Student: The target is a response regulator from Paraburkholderia, possibly just one domain of it: MREKSVRTKTVCVIDDELAIRQSTMAMARSLGYHAYAFACAEDFLTSGVPERIDCLVCDIQMSGMSGTALLSHMRTLGEVVPFIFVSGHVTAHDHLVISRYDAPLLEKPIEPDELAALLVTILGTP

The starting binder is an antibody Fv, with its heavy and light chains each numbered sequentially: VH: QVQLQQSGPRLVRPSQTLSLTCAISGDSISNVAADWSWIRQSPSRGLEWLGRTVYYGRWRNDYAVSVKSRITVNPDTSRNQFTLQLNSVTPEDTALYYCARLIYSNDISGFDYWGQGTLVTVSS VL: QSALTQPASVSGSPGQSITISCTGTSSDIGYSDLVSWYQQHPDKAPKVLLYDVSERPSGVSSRFSGSKSGNTASLTISGLQAEDQADYHCSSFDRSGRAVFGGGTKLTVL

Where do they meet?

Tutor: The structures and binding effects we discuss are all computed, and none is measured. The site centres on a target helix running through S72, H73, T76 and L77. Heavy CDR-H2 reaches the neighbouring target L45 and the acidic E51 and E79, while CDR-H3 meets the target loop from M62 to S66. The light chain touches target T76, H93 and R100. We call the best design so far the template, and compare each mutant with it.

Student: What does R to F at position 52 of the heavy chain do?

Tutor: Heavy R52, in CDR-H2, hydrogen bonds to the backbone of target T76 and rests against L77. The swap is predicted to diminish binding greatly. The mutant cannot be placed reliably, but a plausible reason is that phenylalanine has no donor to replace that hydrogen bond.

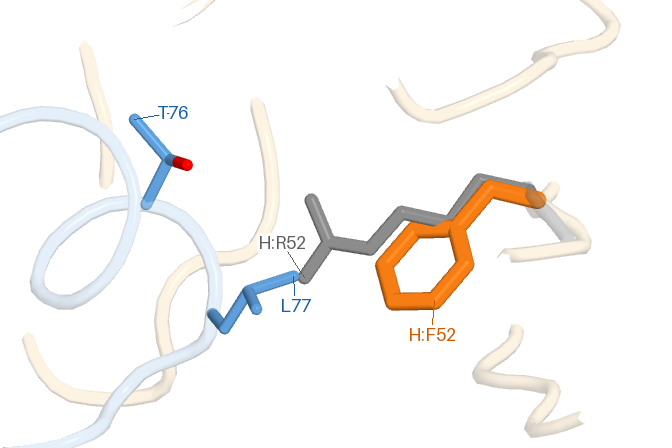
Heavy R to F at position 52 is overlaid on the template's pose near target T76 and L77, with the old side chain gray, the new one orange and target residues blue. Here and below, any dashes link polar atoms that lie close in one sampled model; the text follows the consensus of the predictions, so the two can differ.

Student: And Y to T at heavy position 56?

Tutor: Heavy Y56, also in CDR-H2, lies against target L45, P50, M74, L77 and E79. This mutant comes out behind in the prediction. Its pose is uncertain, though threonine is probably too short to cover that largely hydrophobic patch.

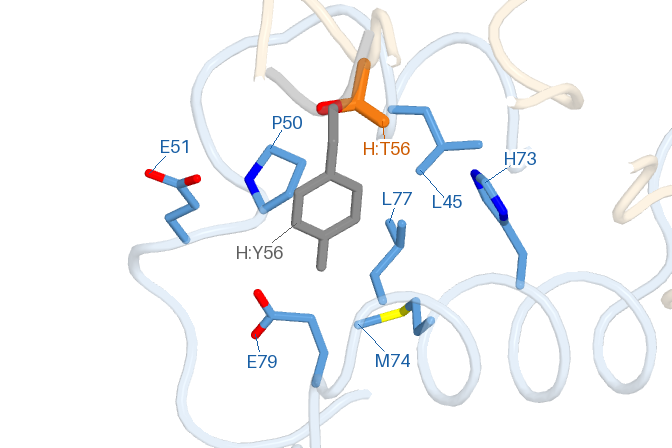
Heavy Y to T at position 56 is overlaid on the template's pose among target L45, P50, M74, L77 and E79.

Student: What about L to Q at position 34 of the light chain?

Tutor: Light L34, in CDR-L1, touches target T76. Glutamine is predicted to be strongly deleterious. No dependable structure emerges, so we can only infer that a polar amide is a poor substitute for leucine's nonpolar contact with the helix.

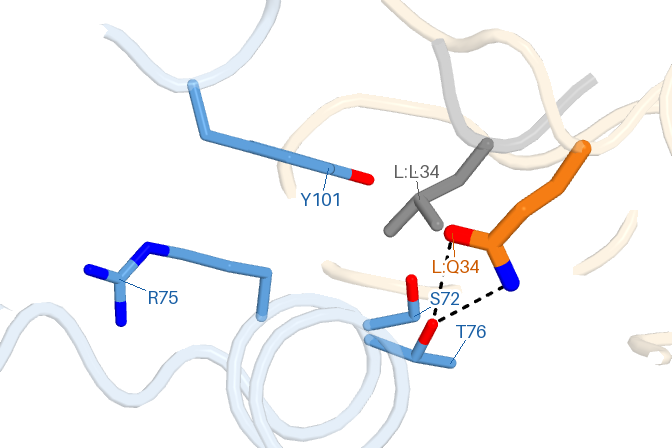
Light L to Q at position 34 appears with target S72, R75, T76 and Y101.

Student: How does N to H at heavy position 106 fare?

Tutor: Heavy N106, in CDR-H3, hydrogen bonds to the backbone of target M62, G64 and S66, and also touches S66 and bonds to its side chain. The swap is predicted to be neutral, so the template stays. Histidine bonds only to target G64, through both its backbone and its side chain, which may make up for the lost bonds.

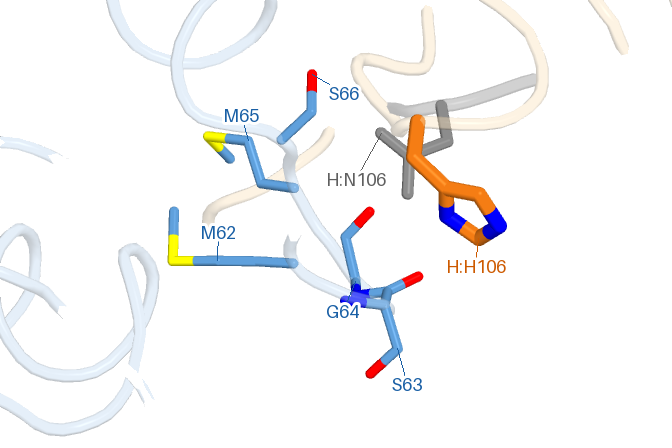
Heavy N to H at position 106 is shown beside the target loop from M62 to S66.

Student: What happens with V to Q at light position 53?

Tutor: Light V53, in CDR-L2, has no consistent contact with the target. Glutamine is expected to reduce affinity. The mutant's placement is uncertain, and the contacts do not explain the loss.

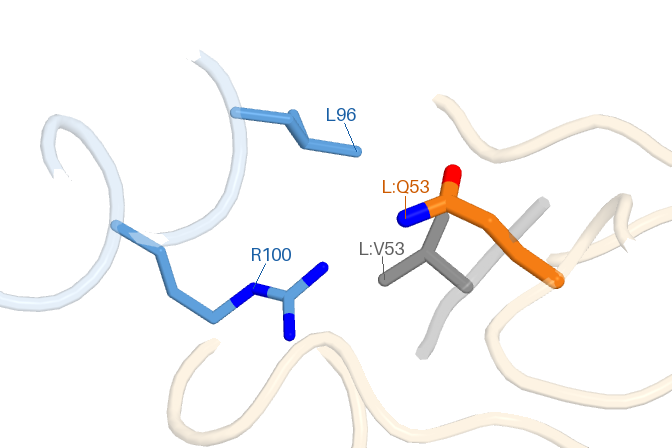
Light V to Q at position 53 is drawn with target L96 and R100.

Student: And G to R at heavy position 57?

Tutor: Heavy G57, in CDR-H2, makes a backbone-to-backbone hydrogen bond with target L45. Arginine comes out ahead in the prediction, and this mutant becomes the template. It keeps that bond, lies against target F44, L45, G48, E51 and I53, and hydrogen bonds to the backbone of P50 and E51. Heavy R60 stops packing against target L77. The gain probably comes from a long side chain reaching surface and backbone carbonyls that glycine leaves unused.

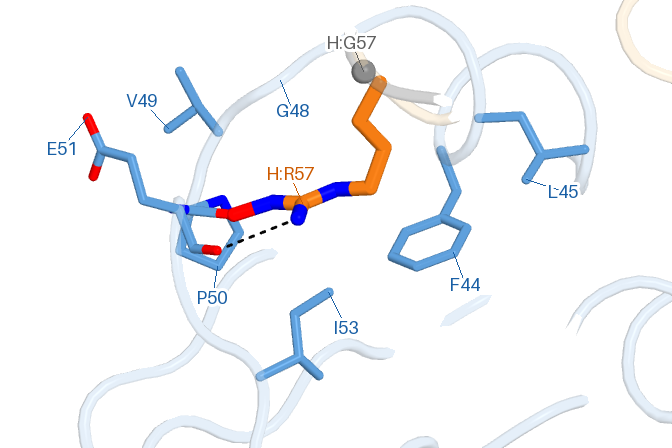
Heavy G to R at position 57 is shown with target F44, L45, G48, P50, E51 and I53.

Student: What does Y to F at heavy position 104 do?

Tutor: Heavy Y104, in CDR-H3, sits on target S72, H73 and T76, and hydrogen bonds to T76. The swap is predicted to boost binding, and it joins heavy R57 in the template. The ring gives up the hydrogen bond but keeps its packing and adds target A69. Nearby, heavy N106 gains a backbone bond to target G64.

Packing also shifts in CDR-H2: heavy R60 regains target L77, while heavy R52, Y55 and Y56 lose target L77, T46 and M74, respectively. Burying a hydroxyl means stripping water from it, so the plain ring may settle onto the helix at less cost.

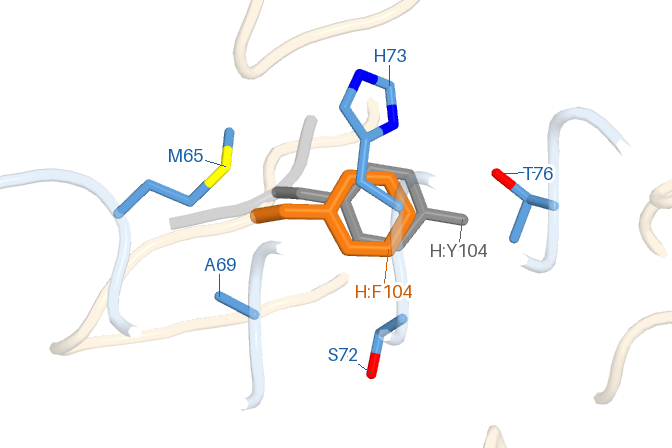
Heavy Y to F at position 104 appears with target A69, S72, H73 and T76.

Student: And the same swap, Y to F, at heavy position 56?

Tutor: In this template, heavy Y56 touches target L45, L77 and E79. Phenylalanine is predicted to be deleterious, so tyrosine stays. The new ring keeps those partners and adds target M74, and heavy R57 gains contacts with target F44 and L45, so the contacts do not account for the decline. The hydroxyl may suit the polar edge near target E79, although no steady hydrogen bond appears there.

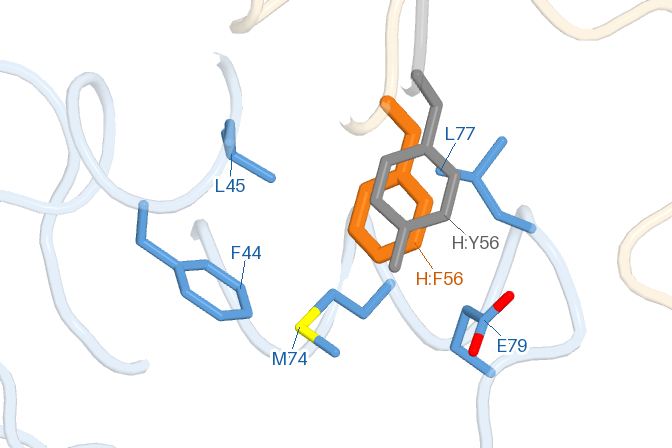
Heavy Y to F at position 56 is drawn among target L45, M74, L77 and E79.

Student: How about S to I at heavy position 105?

Tutor: Heavy S105, in CDR-H3, only grazes target G64, M65, S66 and A69. The prediction puts this mutant behind the template. Isoleucine finds no lasting contact, and neighbouring heavy N106 loses its backbone-to-backbone bond with target G64 and its packing against S66. Although heavy R52, Y55 and Y56 recover contacts with target L77, T46 and M74, the branched side chain may push CDR-H3 out of place.

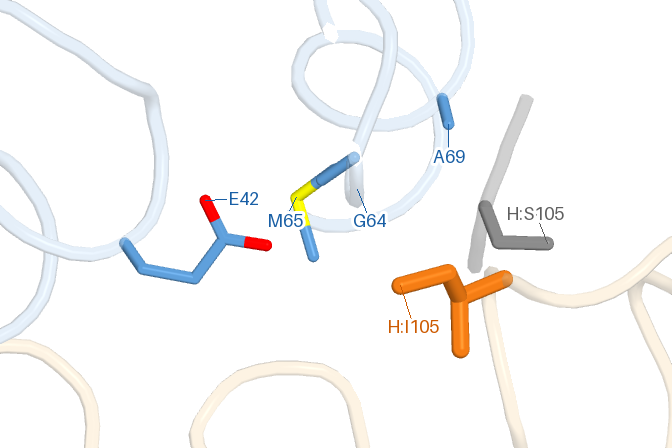
Heavy S to I at position 105 is shown with target E42, G64, M65 and A69.

Student: What comes of Y to R at heavy position 56?

Tutor: The tyrosine still rests against target L45, L77 and E79. Arginine is expected to reduce affinity sharply. It touches target L45 and L77 and forms a salt bridge with E79, but that pairing apparently cannot pay for putting a charge on a hydrophobic patch. Together with the threonine and phenylalanine mutants, this suggests that both the ring and its hydroxyl matter.

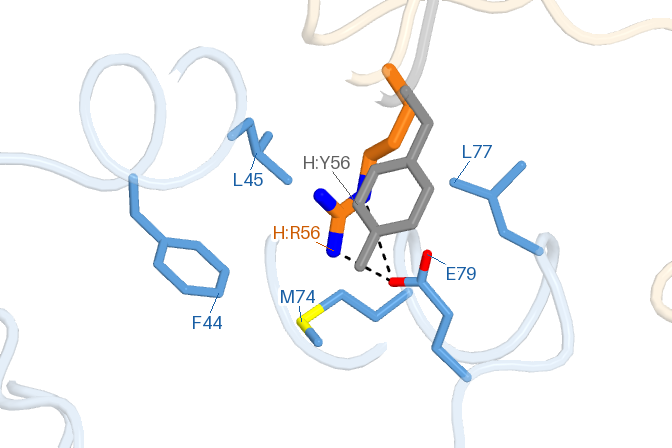
Heavy Y to R at position 56 appears among target L45, M74, L77 and E79.

Student: And D to F at heavy position 35?

Tutor: Heavy D35, in CDR-H1, makes no stable contact with the target. This swap is expected to enhance affinity, and it is carried into the template. Phenylalanine packs against target H73, T76 and L77. Heavy Y56 regains target M74, and heavy R57 again bonds to the backbone of target P50 and E51, while heavy V32 loses target T46 and heavy R60 loses target L77. The ring likely fills a gap over the central helix, and removing a charge beside that surface may also help.

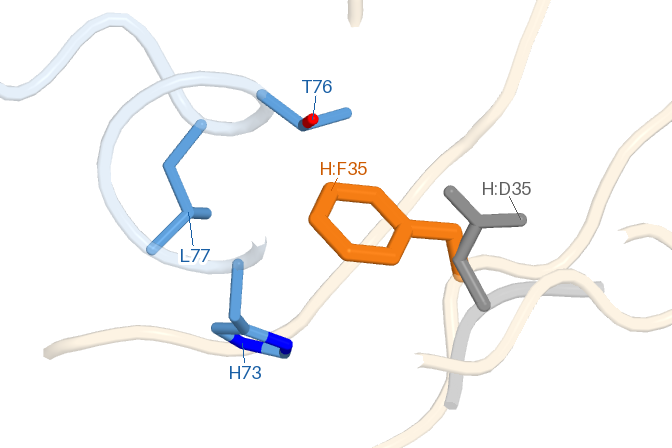
Heavy D to F at position 35 is drawn with target H73, T76 and L77.

Student: What about D to W at light position 33?

Tutor: Light D33, in CDR-L1, lies against target R100 and forms a salt bridge with it. The mutant comes out about level in the prediction and is not kept. Tryptophan still touches target R100, so contact with its broad ring may offset the lost charge pair.

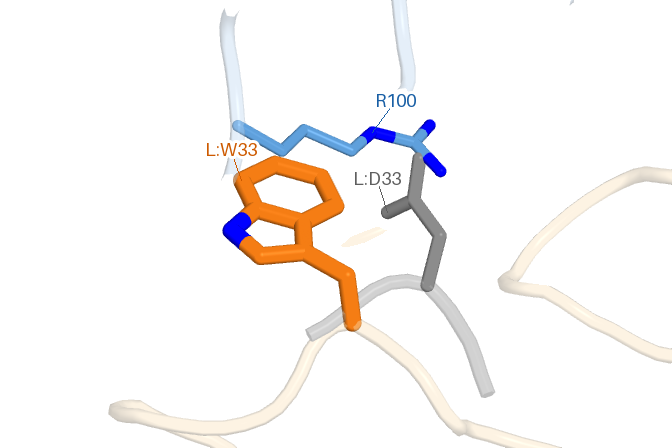
Light D to W at position 33 is shown beside target R100.

Student: How does R to E at heavy position 60 fare?

Tutor: Heavy R60, in CDR-H2, now has just a salt bridge with target E79. Reversing the charge is expected to leave affinity about the same, and the template keeps arginine. Glutamate has no steady partner. Elsewhere, heavy V32 regains target T46 and heavy R57 adds bonds to the backbone of target L45 and S47, while heavy N106 loses bonds to the target loop. These shifts may cancel, or the salt bridge may contribute little.

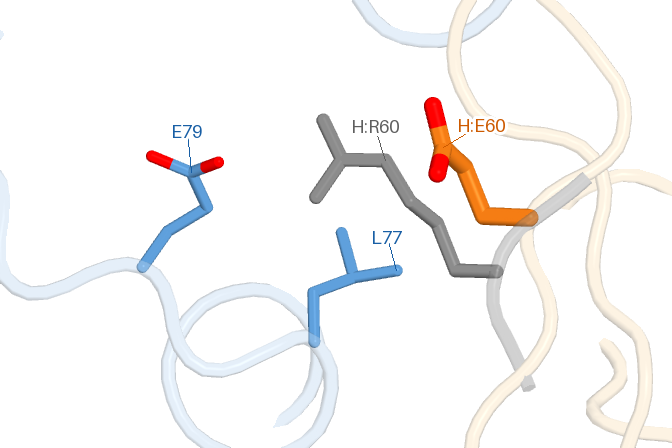
Heavy R to E at position 60 appears with target L77 and E79.

Student: And N to P at heavy position 106?

Tutor: Heavy N106 hydrogen bonds to target M62, G64 and S66 and rests on S66. Proline is predicted to be neutral, leaving the template unchanged. It merely brushes target S66. Heavy V32 and Y55 pick up target T46 and heavy Y56 picks up target F44, while heavy R57 loses its bond to target E51 and heavy R60 its salt bridge with target E79. As with histidine, new contacts may compensate, or asparagine's bonds may be worth little more than bonds to water.

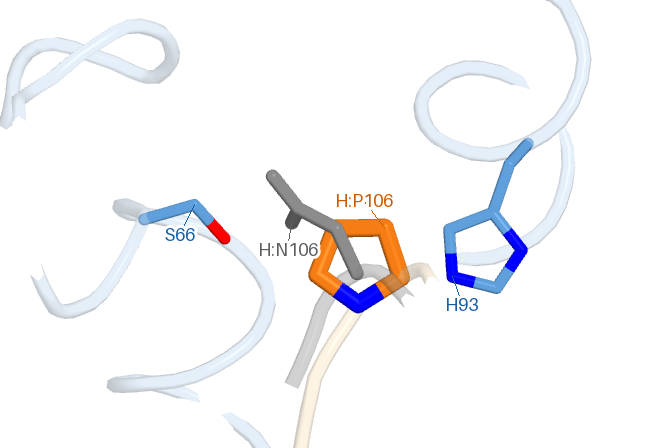
Heavy N to P at position 106 is shown near target S66 and H93, with the template overlaid on the mutant's pose.

Student: Which design is best overall?

Tutor: The predictions favor this one: VH: QVQLQQSGPRLVRPSQTLSLTCAISGDSISNVAAFWSWIRQSPSRGLEWLGRTVYYRRWRNDYAVSVKSRITVNPDTSRNQFTLQLNSVTPEDTALYYCARLIFSNDISGFDYWGQGTLVTVSS VL: QSALTQPASVSGSPGQSITISCTGTSSDIGYSDLVSWYQQHPDKAPKVLLYDVSERPSGVSSRFSGSKSGNTASLTISGLQAEDQADYHCSSFDRSGRAVFGGGTKLTVL

Its heavy chain carries D to F at position 35, G to R at position 57 and Y to F at position 104. It comes out far ahead of the start in the prediction, with a confidently modelled interface.

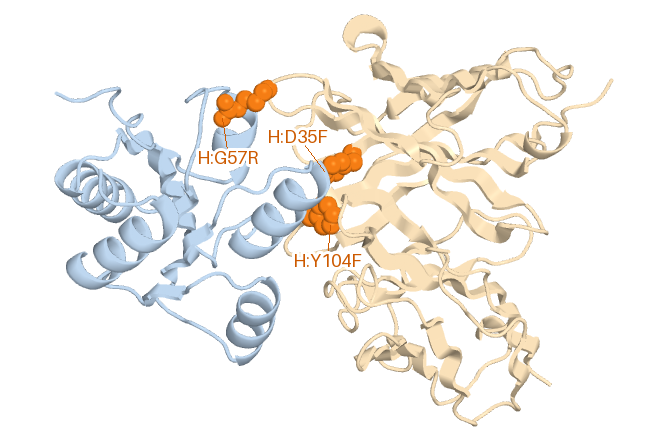
The final complex shows the target in pale blue and the binder in pale orange, with side chains that differ from the start as orange spheres.

Student: So what does this target want from a binder?

Tutor: The predictions favor nonpolar rings at heavy positions 35 and 104, covering the target helix around H73 and T76. They prefer tyrosine at heavy 56, against target L45, M74 and L77, and arginines at heavy 52 and 57 that hydrogen bond to the target backbone. They also favor keeping light L34, light V53 and the small heavy S105.

The swaps to avoid are phenylalanine at heavy 52, isoleucine at heavy 105, glutamine at light 34 or 53, and threonine, phenylalanine or especially arginine at heavy 56. The salt bridges of heavy R60 and light D33 and the hydrogen bonds of heavy N106 look more negotiable, since the swaps tried there leave predicted binding about the same.